Redesigning a minibinder for a Vibrionales lytic murein transglycosylase

The target is a lytic murein transglycosylase from Vibrionales.

Target sequence: MKSLFTLLIGMCLSFPTWAHSPTLTTLLDELKAQYQRSDLLTIEKRYKNDITKLAYFLQHIDAQGTPEKEKLDTYLIGLHNGIYDTVNMQRRMNAPTWFCMRDTMIMNPKRHPDFLKSVIWNALEKTVEIDPNGLRQDNYAGAFGVSINQVIKYGLQTQYPCFETIPKSLQLNGWKY

Starting binder sequence: MNYELEDFTDDFQREIAADAAEEAREIRKKNPSADPAEVLREMLEEYVRFYASVDRAFGGAGFLKQ

Predicted complex (target, then binder):
């Protein structure tokens, strides 16, 4: 009875129902270890504790009941509402946008509060697919320094493209498309 | 591949130097026998590499001169 229950728990933990590819999962485990090193430079400590950085998101988004998670959720709500309001204003003015959605209700913060989180995860999946070692380069400098806003911009551009090929003038320098 | 401090904008050269000097001071507090000039040189190189890698990887943060 106990051994069968233990096997069932182990099998559930092994199911590929997780949102992350094996490539991303391996990278995330590495990054979490890198953020916890005792020999971090002062700049690395500053960036991992900066709410605007990917490092902060990766450390805290799945924590429950922590002050850091609560601050991050509030920050992301603000970003989400800001983007949503800006896109709706641009649509009312017939102004161009840097990403293109047929129905902006799918990003409505009240209906779809997890929209930005999914954009971030999908952006990270695309990044590791195109350049699996990019965030490891130079002692993980990019993994400390990249802003969550850049990840969101890249994610929106590539998940909701306005062009078959995104023009170089609109590409984030250093990102791979 | 190998960036130098002068590859950065004048304003950012000061920021990098200040960050590196602060780190070097912290290292010397923990390792009083360390050569001060060597610690500073090493930290300057580490910080130049860090900022250059971030700017290269993530879209012209404005650290580097054109």
């Amino acid at each position: 009875m106990k051994s069968l229950f233990t096997l069932l728990i182990g099998m559930c933990l092994s199911f590929p129902t997780w949102a992350h590819s094996p490539t991303l999962t391996t990278l995330l485990d590495e990054l979490k270890a890198q953020y916890q090193r005792s020999d971090l430079l002062t700049i690395e400590k500053r960036y991992k504790n900066d709410i605007t950085k990917l490092a902060y998101f990766l450390q805290h988004i799945d924590a429950q009941g922590t002050p850091e998670k609560e601050k991050l959720d509030t920050y992301l709500i603000g970003l989400h509402n800001g983007i949503y309001d800006t896109v709706n204003m641009q649509r009312r003015m017939n102004a161009p946008t840097w990403f293109c959605m047929r129905d902006t209700m799918i990003m409505n913060p009240k209906r779809h509060p997890d929209f930005l989180k999914s954009v971030i995860w999908n952006a990270l999946e695309k990044t590791v697919e195109i350049d699996p070692n990019g965030l490891r380069q130079d002692n993980y400098a990019g993994a400390f320094g990249v802003s969550i806003n850049q990840v969101i911009k890249y994610g929106l551009q590539t998940q909701y493209p306005c062009f078959e090929t995104i023009p170089k003038s609109l590409q984030l320098n250093g990102w791979k498309y | 591949m190998n960036y130098e401090l002068e590859d950065f904008t004048d304003d950012f050269q000061r920021e990098i130097a200040a960050d590196a000097a602060e780190e070097a001071r912290e290292i010397r507090k923990k390792n009083p026998s360390a050569d001060p000039a060597e610690v500073l040189r090493e930290m300057l190189e580490e910080y130049v590499r860090f900022y250059a890698s971030v700017d290269r990887a993530f879209g012209g943060a404005g650290f580097l001169k054109q």

All structures and outcomes here were computed rather than measured, so experiments could tell a different story.

The first variant made two edits to the binder, S53N and A57Q, and came out far ahead of the starting design in the prediction. In the loop after the binder's second helix, Ala57 had only grazed the target. The longer Gln57 hydrogen-bonded to the backbone of target Gly134 and lay against Leu135 and Val146, while its own backbone bonded to target Gln150. On the helix, Asn53 still touched target Asp138 but lost the hydrogen bond serine had made. Glutamine's reach is an appealing explanation, though the edits came together and the whole pose shifted, with binder Glu22 gaining a salt bridge to target Arg46. This variant became the template.

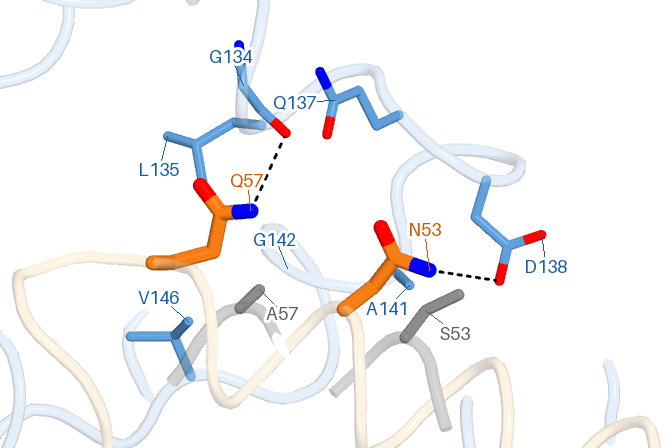
S53N and A57Q near target Gly134, Leu135, Asp138 and Val146, with old side chains in gray, new ones in orange and target residues in blue. Here and below, any dashes link polar atoms that lie close in one sampled model; the description keeps to bonds found in a majority of the models.

Pairing D19Y with F50L was expected to reduce affinity. On the binder's first helix, Asp19 had formed a salt bridge with target Arg46, which the uncharged tyrosine could only rest against. On the second helix, Phe50 had covered target Ile43, Tyr47, Ala141, Phe144 and Gly145, whereas the smaller leucine reached just Tyr47 and Ala141. Either the lost charge pair or the thinner hydrophobic cover could have been responsible.

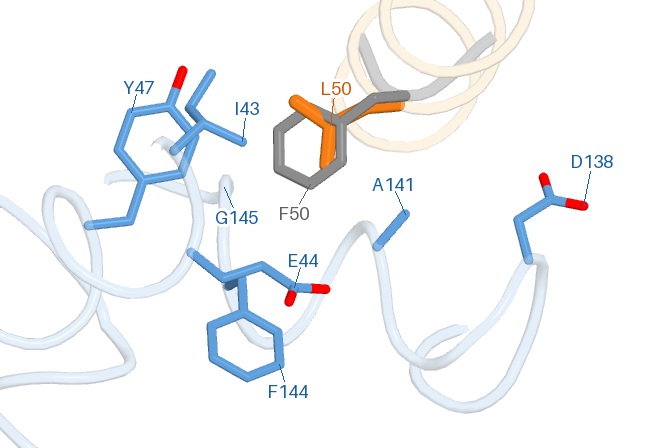
F50L beside target Ile43, Tyr47, Ala141 and Phe144.

With R49Y and F50W, the modelled interface deteriorated. Binder Arg49 gave up its salt bridge to target Asp138, and the tyrosine bonded to that residue's backbone instead. Trp50 covered much the same patch as phenylalanine, but the neighbouring binder Tyr51 lost its contact with target Ile43 and its hydrogen bond to target Tyr47. The larger ring may have crowded its surroundings, although the missing salt bridge could matter as much.

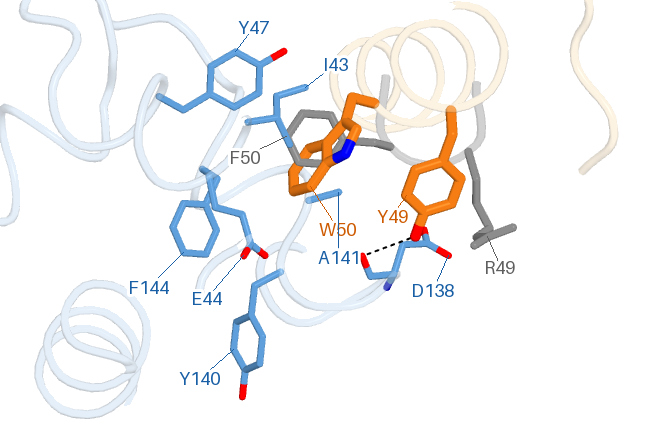
R49Y and F50W near target Ile43, Tyr47, Asp138 and Phe144.

A variant carrying E23K and A61E was less likely to bind than the template, by the model. Glu23, on the binder's first helix, had hydrogen-bonded to both the side chain and backbone of target Thr42. Lysine kept only the side-chain bond, as might be expected of a group that cannot accept a bond from a backbone NH. The salt bridge from binder Glu22 to target Arg46 also disappeared. In the loop, Glu61 added hydrogen bonds to target Ser147, but these apparently did not offset the losses.

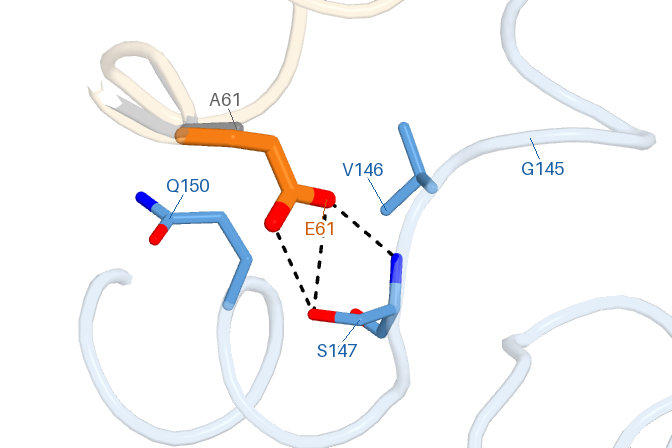
A61E beside target Ser147 and Gln150.

D19K and E46L together fell far behind in the prediction. The model could not place this binder reliably, so there were no new contacts to read. In the template, binder Asp19 had paired with target Arg46, and binder Glu46 had rested on target Leu41. A lysine facing arginine would turn attraction into repulsion, a plausible cause that was not tested apart from the leucine.

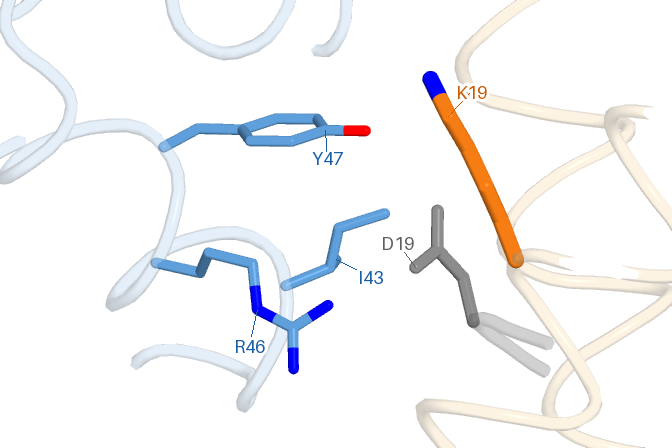
D19K with target Ile43, Arg46 and Tyr47.

Next came E22P with F50L, and the modelled interface deteriorated sharply. Binder Glu22 had made a salt bridge with target Arg46, while Pro22 had no lasting contact. Proline also lacks the backbone NH that a helix relies on, which may explain why binder Glu23 next door lost its bond to the backbone of target Thr42. Leu50 again covered less than phenylalanine, this time touching only target Ile43.

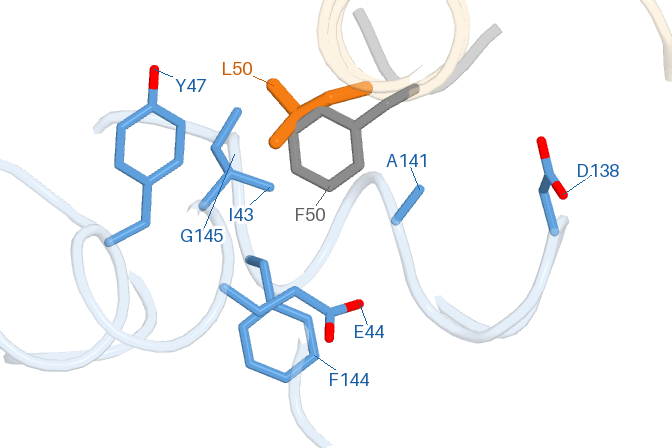
F50L among target Ile43, Tyr47, Ala141, Phe144 and Gly145.

The combination of L40A and A61N was expected to enhance affinity. Position 40, on the binder's second helix, had no consistent contact with the target as either residue, and Asn61 lay against target Gln150 as alanine had. What changed was the binder backbone: hydrogen bonds to Gln150 moved from Val54 and Gln57 to Phe58 and Gly60. Asparagine may have favored a different loop shape, but the same shift had appeared in the Glu61 variant, so the contacts do not really explain the gain. Both edits joined the template.

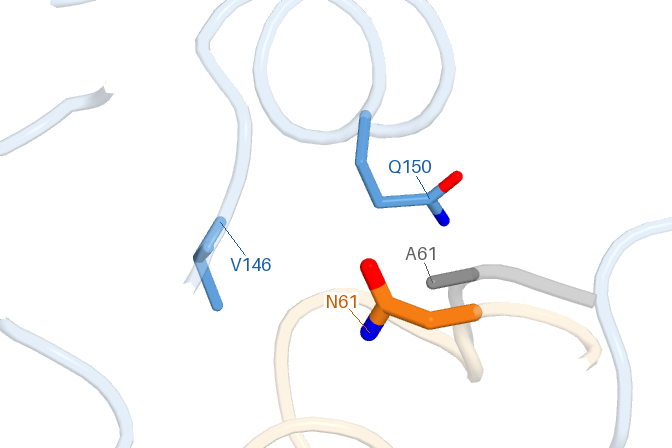
A61N next to target Val146 and Gln150.

F58L with N61D came out behind this new template in the prediction. Phe58, in the binder's loop, had filled a largely hydrophobic pocket formed by target Leu54, Leu124, Thr127, Leu135, Val146, Val151 and Tyr154. Leucine reached only Thr127, Val146 and Tyr154, and binder Gly59 and Gly60 lost their backbone bonds to target Asn173 and Gln150. Asp61 gained a salt bridge to target Lys153, which was probably poor compensation for an underfilled pocket.

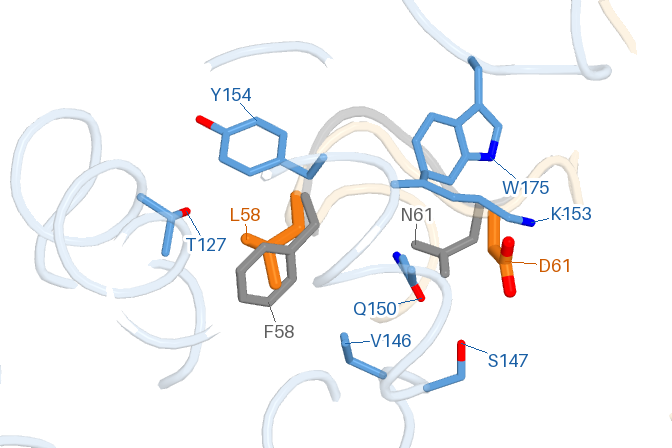
F58L and N61D near target Thr127, Val146, Gln150, Lys153 and Tyr154.

By the model, E23K plus R49K made the binder far less likely to bind, and no dependable pose emerged. The edits removed the binder glutamate that bonded to target Thr42 and the arginine that paired with target Asp138. Lysine preserves the charge at position 49, though with less reach and hydrogen-bonding capacity. At position 23 it reverses the charge, making that edit the likelier suspect, without settling the matter.

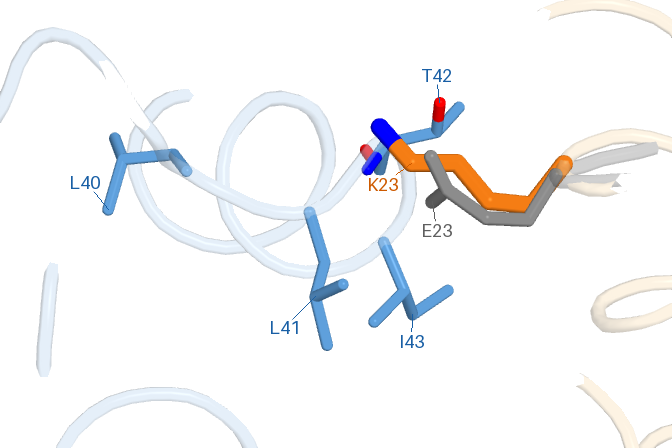
E23K beside target Leu41, Thr42 and Ile43, with the variant laid onto the earlier design's pose.

N53H and G62N left the prediction about level. Binder His53 kept asparagine's contact with target Asp138 and extended to Gln137. Position 62 in the binder's loop only brushed the target, whether as glycine or asparagine. Neither edit added a hydrogen bond or salt bridge, which fits the neutral result, and the template was retained.

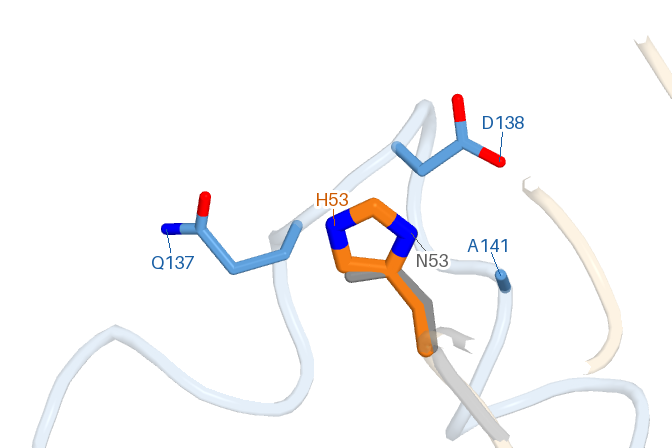
N53H beside target Gln137, Asp138 and Ala141.

Introducing Q57F and N61I was expected to reduce affinity greatly. Binder Phe57 lay against target Gly134, Leu135 and Gly142 but could not make glutamine's hydrogen bond to the Gly134 backbone. Ile61 still touched target Gln150. Between them, binder Phe58 lost its contact with target Leu54 and its backbone bond to Gln150, suggesting that bulky hydrophobic neighbours unseated it.

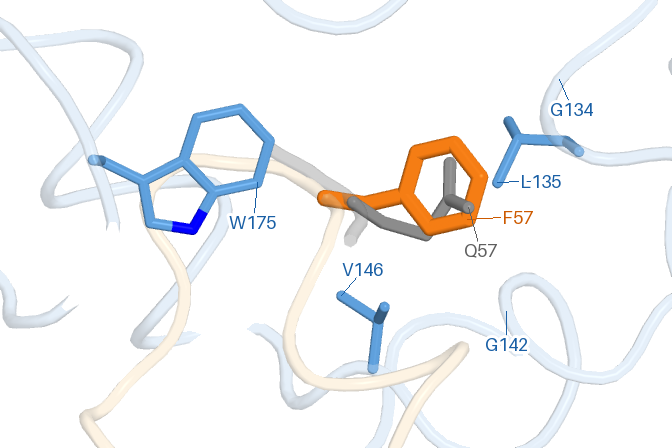
Q57F near target Gly134, Leu135, Gly142 and Val146.

The variant with E23W and Q57E also finished far behind in the prediction, with a pose too uncertain to interpret. Tryptophan cannot accept the hydrogen bonds that binder Glu23 could take from target Thr42. Glu57 has glutamine's shape but lacks its amide donor, and in the template's pose it would put a negative charge near the Gly134 carbonyl and Leu135 of the target. Both ends of the interface may have suffered at once.

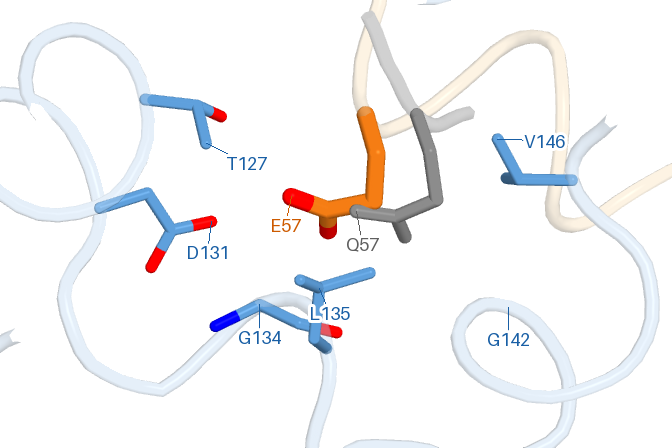
Q57E with target Asp131, Gly134, Leu135 and Val146.

When F50R was combined with F58L, the modelled interface deteriorated badly. Binder Arg50 formed a salt bridge with target Glu44 but left Ile43, Tyr47 and Phe144, the hydrophobic residues phenylalanine had covered. Leu58 held on to only Val146 and Tyr154 in the target's pocket. The pose shifted, and binder Glu22 lost target Arg46. One new charge pair seemingly could not stand in for two aromatic anchors.

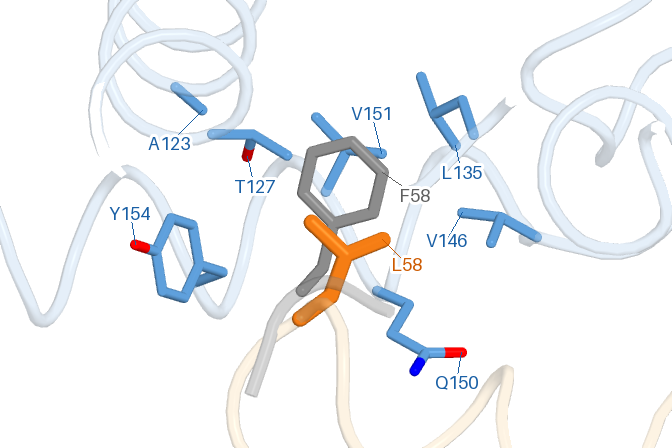
F58L among target Thr127, Leu135, Val146, Val151 and Tyr154.

F50K with V54W produced a binder that the model considered much less likely to bind. Lys50 turned to target Asp138 for a salt bridge, abandoning most of phenylalanine's patch. Binder Val54 had sat against target Ala141, Gly145 and Val146, and the tryptophan replacing it spread onto Ile43 and Tyr47, losing Val146. It thus took over some of Phe50's ground, but presumably with a poorer fit.

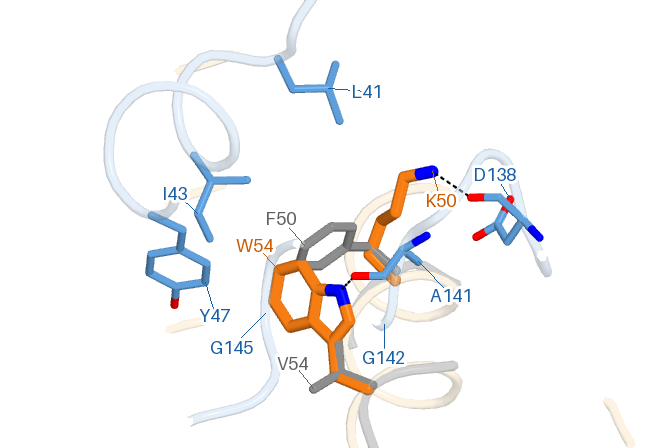
F50K and V54W near target Ile43, Tyr47, Asp138, Ala141 and Gly145.

For D19N and Y47W, the expected loss of affinity was large. Binder Asn19 reduced the salt bridge with target Arg46 to a neutral hydrogen bond. On the binder's second helix, Trp47 still touched target Ile43 but lacked the tyrosine hydroxyl that had bonded to its backbone. Binder Glu23 also lost its hydrogen bonds to target Thr42. Although both edits look conservative, together they seem to have loosened a whole polar network.

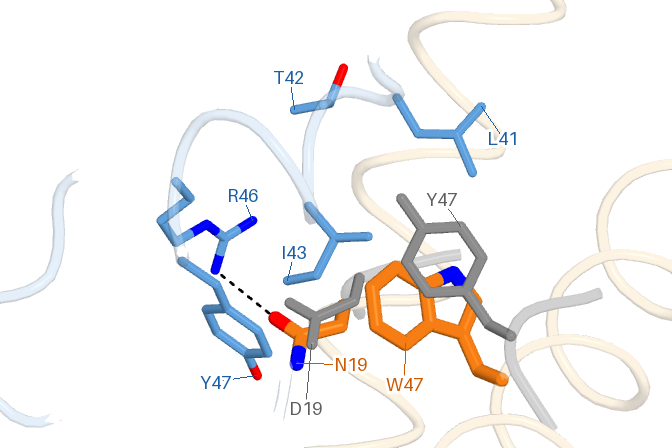
D19N and Y47W beside target Thr42, Ile43 and Arg46.

With E15Q and Y51F, the modelled interface improved. Binder Tyr51, on the second helix, had hydrogen-bonded to target Tyr47 and packed against it. Phe51 gave up that bond but touched both Tyr47 and Ile43 of the target, so a plain hydrophobic ring may suit this spot better. On the first helix, Glu15 had made no lasting contact and Gln15 only skimmed target Tyr47, though removing a charge could also have helped. Both edits were carried into the template.

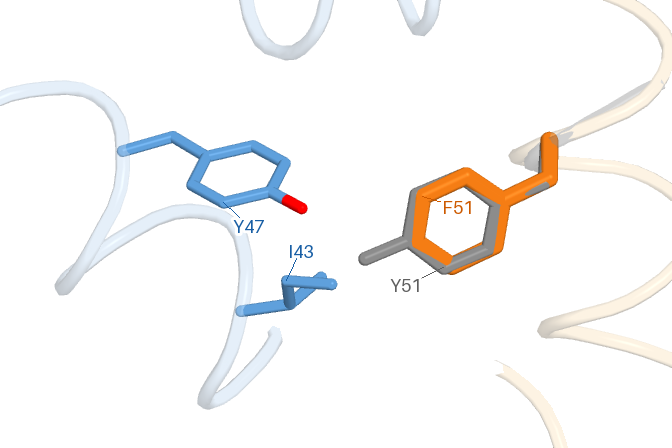
Y51F beside target Ile43 and Tyr47.

F58E and N61D put the design far behind that template in the prediction. Binder Glu58 touched target Val146 and bonded to the Ser147 backbone, leaving the rest of phenylalanine's pocket empty, probably because burying a carboxylate there is costly. Asp61 barely reached target Gln150, and this time made no salt bridge to Lys153. Farther away, binder Arg49 lost its pairing with target Asp138, while binder Arg56 gained one.

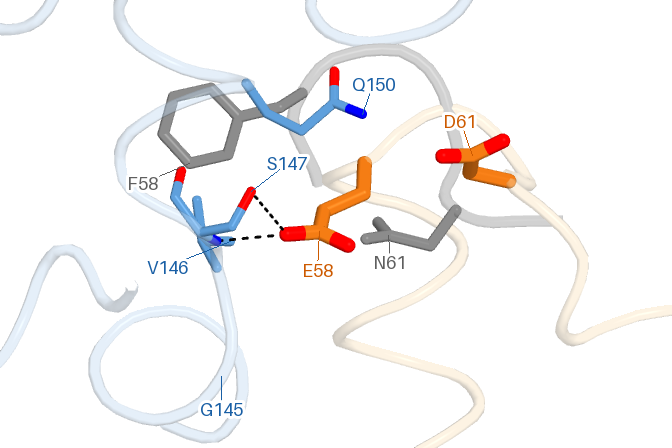
F58E and N61D near target Val146, Ser147 and Gln150, with the old binder laid onto the new pose.

The best design overall carried E15Q, L40A, Y51F, S53N, A57Q and A61N. It came out far ahead of the starting binder in the prediction, with a confidently modelled interface.

Final binder sequence: MNYELEDFTDDFQRQIAADAAEEAREIRKKNPSADPAEVAREMLEEYVRFFANVDRQFGGNGFLKQ

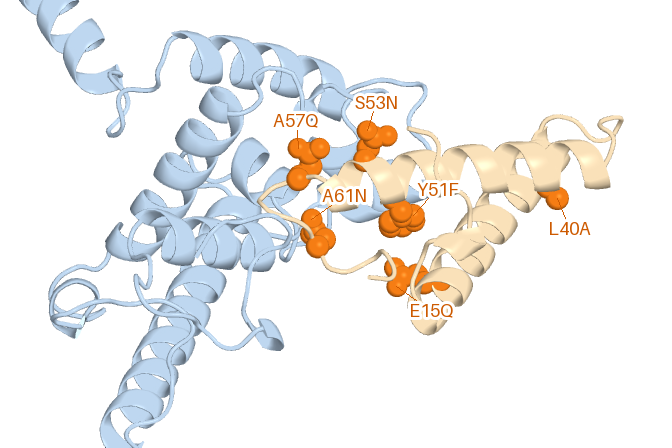
The whole final complex, with the target in pale blue, the binder in pale orange and the side chains that differ from the start as orange spheres.

For this target, the predictions favor two phenylalanine anchors on the binder: Phe50 over target Ile43, Tyr47, Ala141 and Phe144, and Phe58 in the pocket lined by Leu124, Leu135, Val146, Val151 and Tyr154. Binder Phe51 and the compact Val54 extend the hydrophobic surface. Around it, the model favors acidic binder residues at 19 and 22 facing target Arg46, Glu23 for target Thr42, Tyr47 for the backbone of target Ile43, and Arg49 for target Asp138. In the binder's loop, neutral amides fared best, with Gln57 bonding to target Gly134 and Asn61 beside target Gln150. Binder positions 53 and 62 appeared more tolerant.

Since every edit came with a partner, these preferences are inferences. The predictions argue against shrinking, enlarging or charging Phe50, shrinking or charging Phe58, crowding the loop with hydrophobic side chains, and putting lysine or proline in place of the acids at 19, 22 and 23. Variants that gained a salt bridge while giving up an aromatic anchor consistently came out behind in the model.